The target is bacterial ribosome-binding factor A.

Target sequence: MNGGRAHARLCAEIKREVSQIVEFEARDPILRDAIPTVMAVKLSVDARYAKVYVALAQGTREEKLEVMAAFRRDRGFFRTELARRLSLRYTPQLEFILDETVERAIRFEQILSREDDELGLV

Starting minibinder sequence: PSEEERERERIKREAKRQLREIARLIIRGLADEAEEAVDDFRDDMADVKSARVAEFLRGFEELIEIRRQ

Predicted starting complex, target first:
Amino acid sequence: MNGGRAHARLCAEIKREVSQIVEFEARDPILRDAIPTVMAVKLSVDARYAKVYVALAQGTREEKLEVMAAFRRDRGFFRTELARRLSLRYTPQLEFILDETVERAIRFEQILSREDDELGLV
Amino acid sequence: PSEEERERERIKREAKRQLREIARLIIRGLADEAEEAVDDFRDDMADVKSARVAEFLRGFEELIEIRRQ
């Protein structure tokens, strides 16, 4: 079995399905209003745990943490829906993580969009 | 303003524009395109000496690498 390719395919499938569940099936108004984007899924070697990285384009840090708390409250719902959509022997447990990488890029763009010279060129 | 000052301001504006484009590509999840834009920036702005620009580039390269893991 080609484990590396199968593992990557499973990550891609989980990302696709969780993205659809977030967009079309989420019940929590906090999740529905935030319009979160699933950016990446990292699956443990044994495929028992999946880290789901989520980007949020708008809101304060506190508001974004509230959205992430809603994801954590709804972990069971997402795992159940994922299991229904994928024919897996074992559906991984989900951990929702705020993607700080995309958050950093958003902050860079915001800084660079201001009128002030942020570059310090001489 | 002198001709030298005008050229510095043009370079500042272009550098800012390119750095903003890199950030937008990363936000959109376009890691390959962002890496190409970083490479293009380094080629276009090879003579630019700015600790702040270097800081942005390190940040972008780090973000791009994380997206590819």
């Amino acid at each position: 079995m080609n484990g590396g390719r199968a593992h990557a395919r499973l990550c891609a499938e989980i990302k696709r399905e969780v993205s659809q569940i977030v967009e079309f099936e989420a019940r929590d108004p906090i999740l529905r209003d935030a319009i979160p984007t699933v950016m990446a899924v990292k699956l443990s070697v044994d495929a028992r745990y999946a880290k789901v990285y989520v980007a949020l384009a708008q809101g304060t840090r506190e508001e974004k943490l509230e959205v992430m708390a809603a994801f954590r409250r709804d972990r069971g719902f997402f795992r159940t829906e994922l299991a229904r959509r994928l024919s897996l022997r074992y559906t991984p447990q989900l951990e929702f993580i705020l993607d700080e990488t995309v958050e950093r890029a958003i902050r860079f763009e915001q800084i660079l969009s201001r009128e002030d010279d942020e570059l310090g060129l001489v | 303003p002198s001709e030298e000052e005008r050229e510095r301001e043009r370079i500042k504006r272009e550098a800012k524009r390119q750095l903003r484009e890199i950030a937008r590509l990363i936000i959109r999840g376009l890691a390959d395109e962002a890496e190409e834009a970083v490479d293009d920036f380094r080629d276009d702005m090879a003579d630019v000496k700015s600790a702040r620009v270097a800081e942005f580039l390190r940040g972008f390269e780090e973000l791009i690498e994380i997206r590819r893991q």

All structures and effects described here are a structural model's predictions, plausible but not verified by measurement.

What does A23Y + R67W do to the starting binder? Computed binding goes down, so the starting design remains the reference, the best design so far. Binder Ala23, in helix 1, rests against target Glu109, and binder Arg67, in helix 3, against target Thr101. Large aromatic rings may fit poorly at one or both sites, but the variant cannot be placed on the target reliably enough to tell.

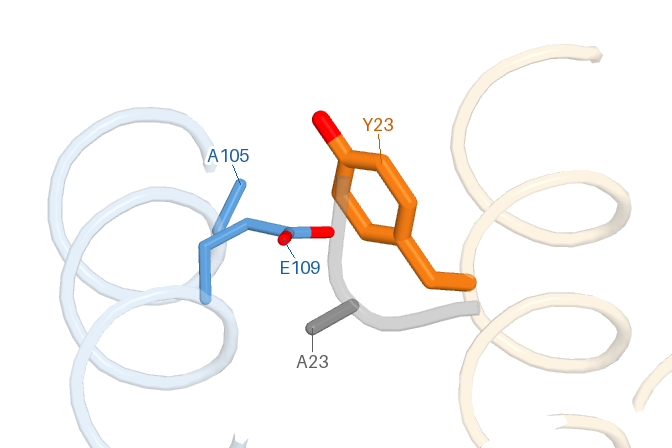
A23Y beside target Ala105 and Glu109, with the old side chain in gray, the new one in orange and target residues in blue. In every panel, a dashed line is a polar contact in that particular model; a bond that most other predictions lack is treated as absent in the text.

How does K12F + F56S fare? It sends computed binding down, and its own contacts are uncertain. In the reference, binder Lys12 in helix 1 forms a salt bridge with target Asp117, while Phe56 in helix 3 lies against target Phe108, Leu112 and Leu119. Losing either the charge or the hydrophobic ring could account for the drop.

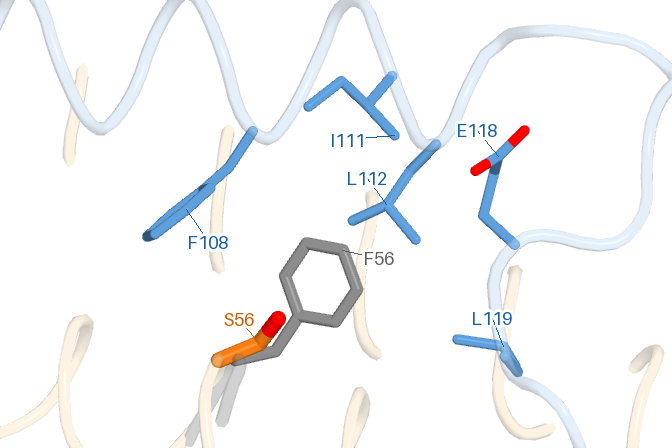
F56S, overlaid on the reference pose, near target Phe108, Leu112 and Leu119.

What about I11M + I26Y, both in helix 1? Computed binding goes down. Binder Ile11 only grazes target Leu121, and Ile26 sits against target Ala105. Tyrosine may be too bulky for the latter spot, though the variant has no dependable pose to confirm this.

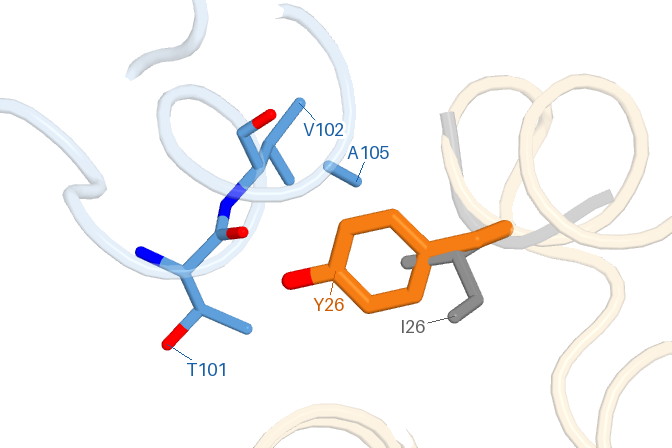
I26Y, overlaid on the reference pose, near target Thr101, Val102 and Ala105.

What follows from G59A + F60Q in helix 3? This pair takes computed binding down and leaves the binder's placement unclear. In the reference, Gly59 brushes target Arg104 and Phe108, and binder Phe60 rests on that same Phe108. Polar glutamine may be a poor substitute in an aromatic pairing, or alanine's added methyl group may crowd the target.

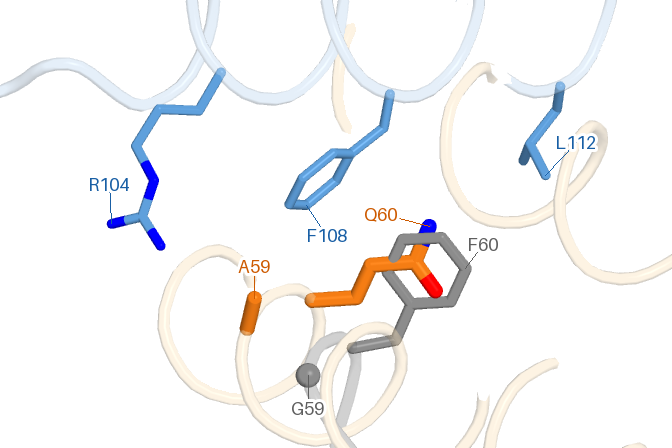
G59A + F60Q with target Arg104, Phe108 and Leu112.

Which way does S50W + F60W move computed binding? It goes down. Ser50, in a binder loop, hydrogen-bonds to the backbone of target Leu119, and tryptophan removes its small hydroxyl side chain. Binder position 60 stays aromatic but grows, perhaps beyond the room beside target Phe108. The model gives no trustworthy arrangement for either new ring.

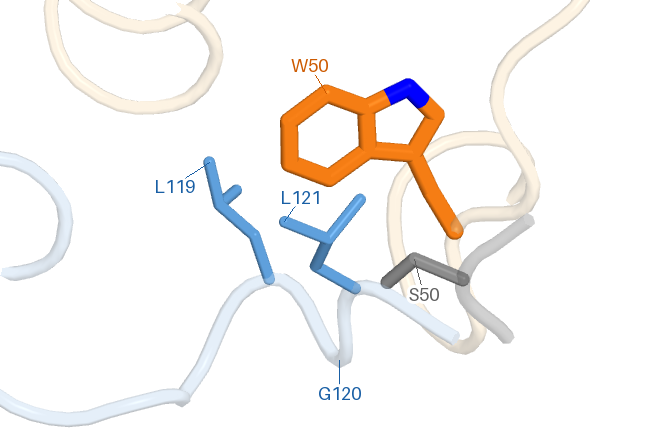
S50W with target Leu119, Gly120 and Leu121.

How does K12R + R20N + F60M compare with the reference? Its computed binding is down, with no reliable pose. Binder Arg20, in helix 1, forms a salt bridge with target Glu109 and lies along Leu112 and Ser113; asparagine has neither its charge nor its reach. That is one plausible cause, but the variant also loses the Phe60 ring and reshapes the positive side chain at position 12.

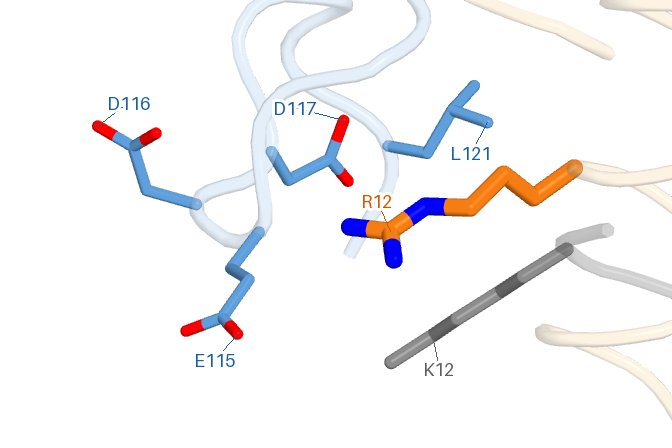
K12R with target Glu115, Asp116, Asp117 and Leu121.

What happens with A15L + I27F in helix 1? Computed binding goes down. Binder Ala15 lightly touches target Leu119, and Ile27 nestles against target Ala105 and Ile106. Both changes add hydrophobic bulk that may not fit, although where it would sit is unresolved.

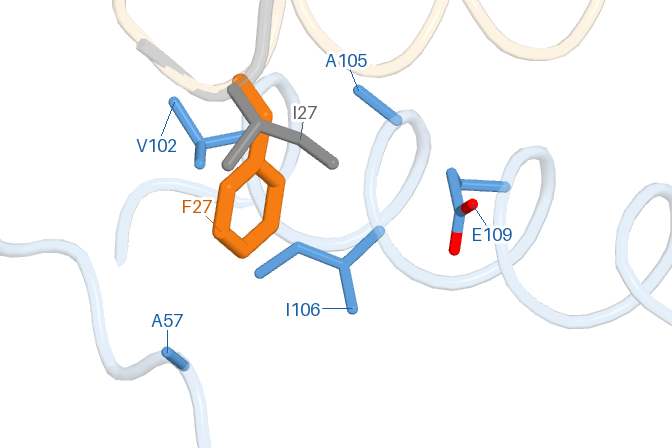
I27F, overlaid on the reference pose, near target Val102, Ala105, Ile106 and Glu109.

And F60N + Q69M? Here too computed binding goes down, and the new contacts cannot be trusted. Gln69, at the binder's tip, makes only glancing contact with target Lys42, so losing the Phe60 ring against target Phe108 seems the likelier cause. The paired changes leave that unproven.

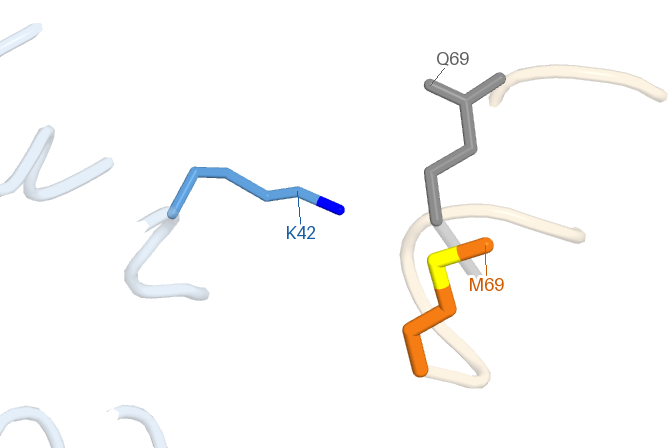
Q69M, overlaid on the reference pose, near target Lys42.

What is the effect of F56H + I66H + R67F in helix 3? The variant brings computed binding down and cannot be positioned with confidence. Histidine keeps a ring at binder position 56, but a more polar one, which may suit target Phe108, Leu112 and Leu119 less well. Replacing binder Ile66, which skims target Lys42 and Thr101, or Arg67, which leans on Thr101, could also matter.

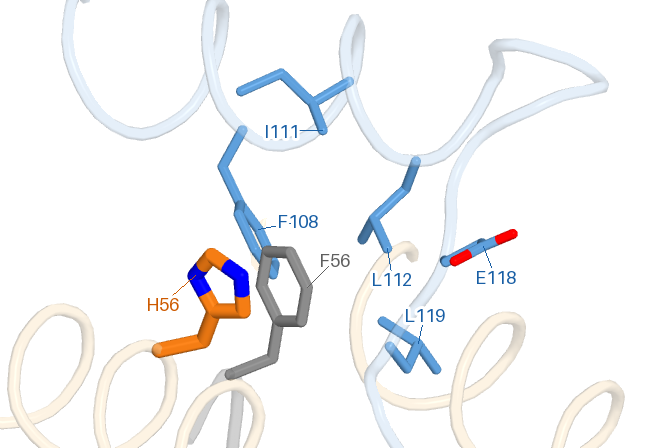
F56H with target Phe108, Ile111, Leu112 and Leu119.

Where does I27Y + F56V leave computed binding? Down, so the starting design is still the reference. Tyrosine puts a large ring where binder Ile27 meets target Ala105 and Ile106, while valine probably cannot span the hydrophobic patch that binder Phe56 covers. Without a credible pose, both explanations remain inferences.

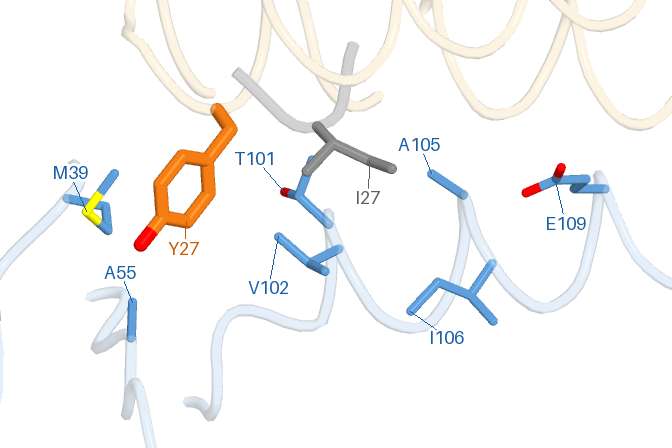
I27Y with target residues including Val102, Ala105, Ile106 and Glu109.

How does K12E + I66L + R67Q fare? Computed binding goes up, and this variant becomes the reference. Binder position 12 gives up its salt bridge with target Asp117, but Glu12 lies against target Glu118, Leu119 and Leu121 and hydrogen-bonds to the Leu119 backbone. In helix 3, Leu66 reaches Tyr53 on a target strand, and Gln67 keeps the contact with target Thr101.

Elsewhere, binder Ile11 settles onto target Leu121, and binder Gln69 onto target Lys42. Binder Arg20 trades its salt bridge with target Glu109 for a hydrogen bond to the Leu112 backbone. Closer packing at both ends of the interface may outweigh the lost charge pairs, though no single change can take the credit.

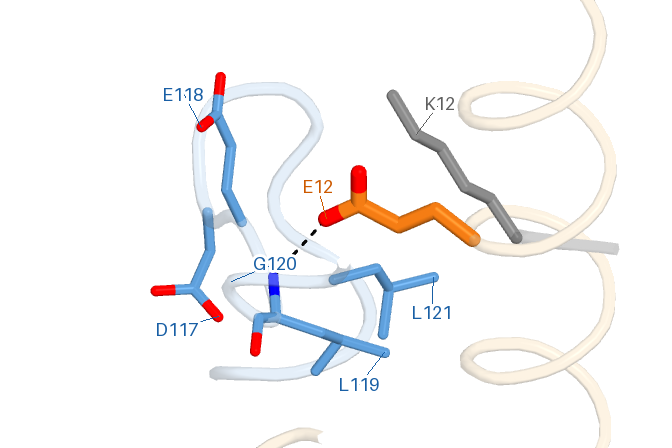
K12E with the target loop from Asp117 to Leu121.

What does L19Y + R52Y do to this reference? Computed binding goes down sharply, and the pose becomes uncertain. Binder Leu19, in helix 1, touches target Leu112 and Leu119. Binder Arg52, in helix 3, pairs with target Asp117, hydrogen-bonds to the Glu118 backbone and rests on Leu119. Tyrosine may overfill the first site and cannot supply the charge at the second.

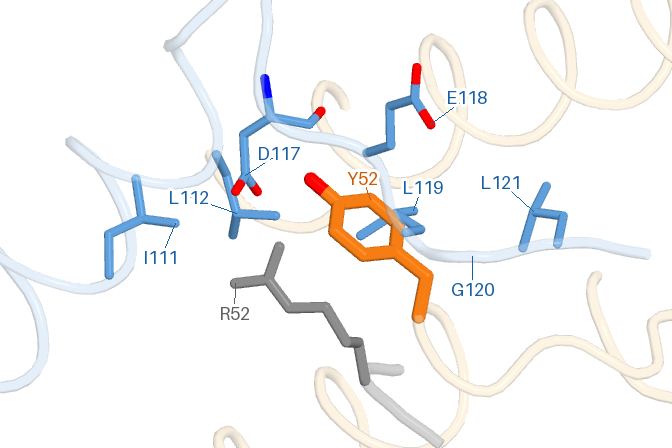
R52Y, overlaid on the reference pose, near target Asp117, Glu118 and Leu119.

What comes of F56R + L63K + Q69N? Computed binding goes far down. In the reference, Phe56 covers target Phe108, Leu112 and Leu119, while Leu63 in helix 3 meets target Thr101, Arg104, Ala105 and Phe108. Positive charges probably suit this largely hydrophobic surface poorly, especially near Arg104. Shortening binder Gln69 may also cost its contacts with target Ala40 and Lys42, but no reliable placement shows what happens.

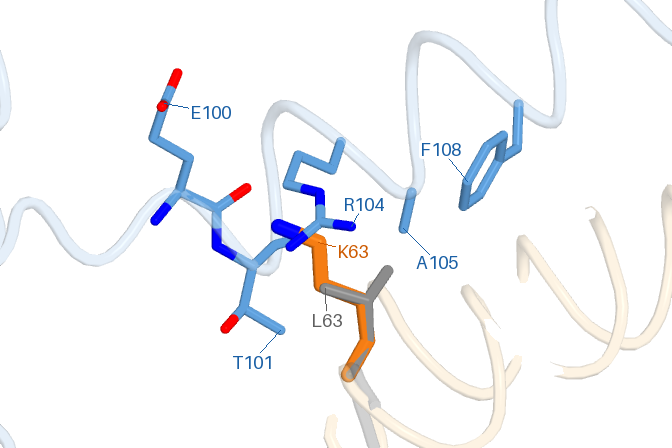
L63K, overlaid on the reference pose, near target Thr101, Arg104, Ala105 and Phe108.

What about I26L + E65R? Computed binding goes up, and both changes pass into the reference. Binder Leu26 only brushes target Val102 and Ala105, where isoleucine sat firmly on Ala105. In helix 3, Arg65 has no lasting target contact, whereas glutamate grazed target Lys42. Binder Phe56 gains contact with target Ile111, and binder Lys16 loses contact with target Leu112. These differences do not clearly explain the gain.

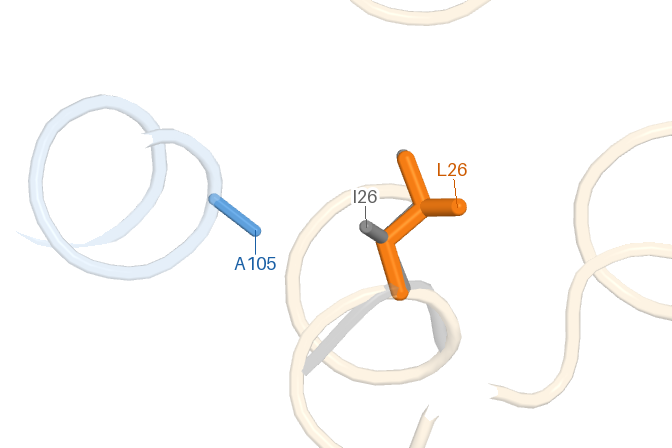
I26L near target Ala105, with the earlier binder overlaid on the new pose.

How does S50M + R52H compare? Computed binding stays about level, and the reference is kept. Binder Met50 loses serine's hydrogen bond to the target Leu119 backbone and its contact with Leu121. Binder His52 loses the salt bridge with target Asp117 and only skims Leu119 and Gly120. The binder shifts, however, bringing its Lys16 onto target Leu112 and its Ala23 onto target Phe108, which may compensate.

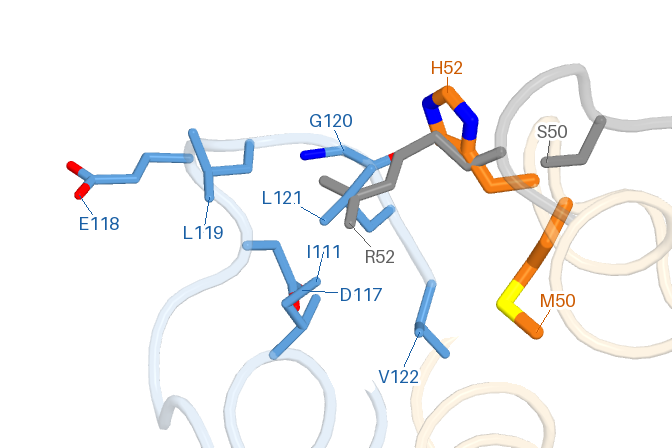
S50M + R52H with target Ile111 and the stretch from Asp117 to Val122.

What happens with A46P + L63A? Computed binding goes up by a wide margin, making this the new reference. Binder loop position 46 has no stable target contact before or after. Binder Ala63 keeps target Thr101 but gives up leucine's contacts with Arg104, Ala105 and Phe108.

Meanwhile, binder Arg20 regains its salt bridge with target Glu109, and binder Lys16 and Val48 meet target Leu112 and Leu121 respectively, although Phe56 leaves target Ile111. A smaller side chain at 63 may let the helices seat better, and proline may stiffen the loop. The two effects cannot be separated here.

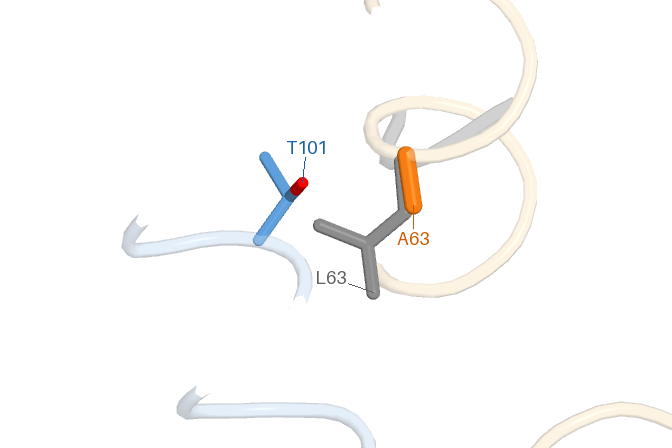
L63A near target Thr101, with the earlier binder overlaid on the new pose.

What is the effect of V53A + E62R in helix 3? It drives computed binding steeply down, and neither change is kept. Binder Glu62 rests on target Thr101 and forms a salt bridge with Arg104; Arg62 instead puts a like charge beside that arginine. Binder Ala53 loses valine's contact with target Leu119 and merely grazes Leu121.

Target Leu119 also loses its packing with binder Glu12 and Leu19 and its hydrogen bond with Ser50. Binder Glu12 gains backbone bonds to target Gly120 and Leu121, and Ile11 reaches target Val122, but repulsion and the looser hold on Leu119 probably outweigh these.

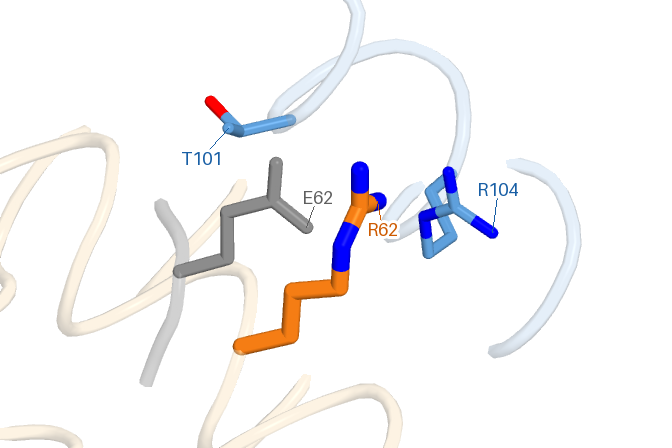
E62R with target Thr101 and Arg104.

The best design overall carries K12E + I26L + A46P + L63A + E65R + I66L + R67Q. Its computed binding is far above that of the start, and its interface is predicted with confidence.

Final binder sequence: PSEEERERERIEREAKRQLREIARLLIRGLADEAEEAVDDFRDDMPDVKSARVAEFLRGFEEAIRLQRQ

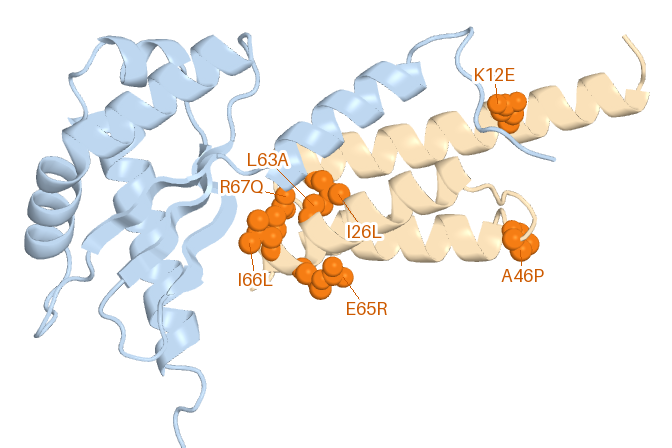
The final complex, with the target in pale blue, the binder in pale orange and side chains that differ from the start as orange spheres.

The predictions favor a binder that covers target Phe108, Leu112 and Leu119 with hydrophobic side chains, here Leu19, Val53, Phe56 and Phe60, and sets Ile27 against target Ala105 and Ile106. Every variant replacing one of these binder residues does worse, though always alongside other changes. Complementary charges surround this patch: binder Arg20 and Arg24 face target Glu109, and binder Glu62 faces target Arg104.

At one end, binder Glu12, Lys16, Ser50 and Arg52 hydrogen-bond to the backbone of the target's terminal loop, although the last two can be replaced together with little predicted effect. At the other, the favored design has a leucine at 66 against target Lys42 and Tyr53, and a small alanine at 63, which arrives together with the loop proline at 46. The predictions argue against adding bulky aromatics along the contact face of helix 1, putting small or polar side chains at 56 and 60, and placing positive charge next to target Arg104.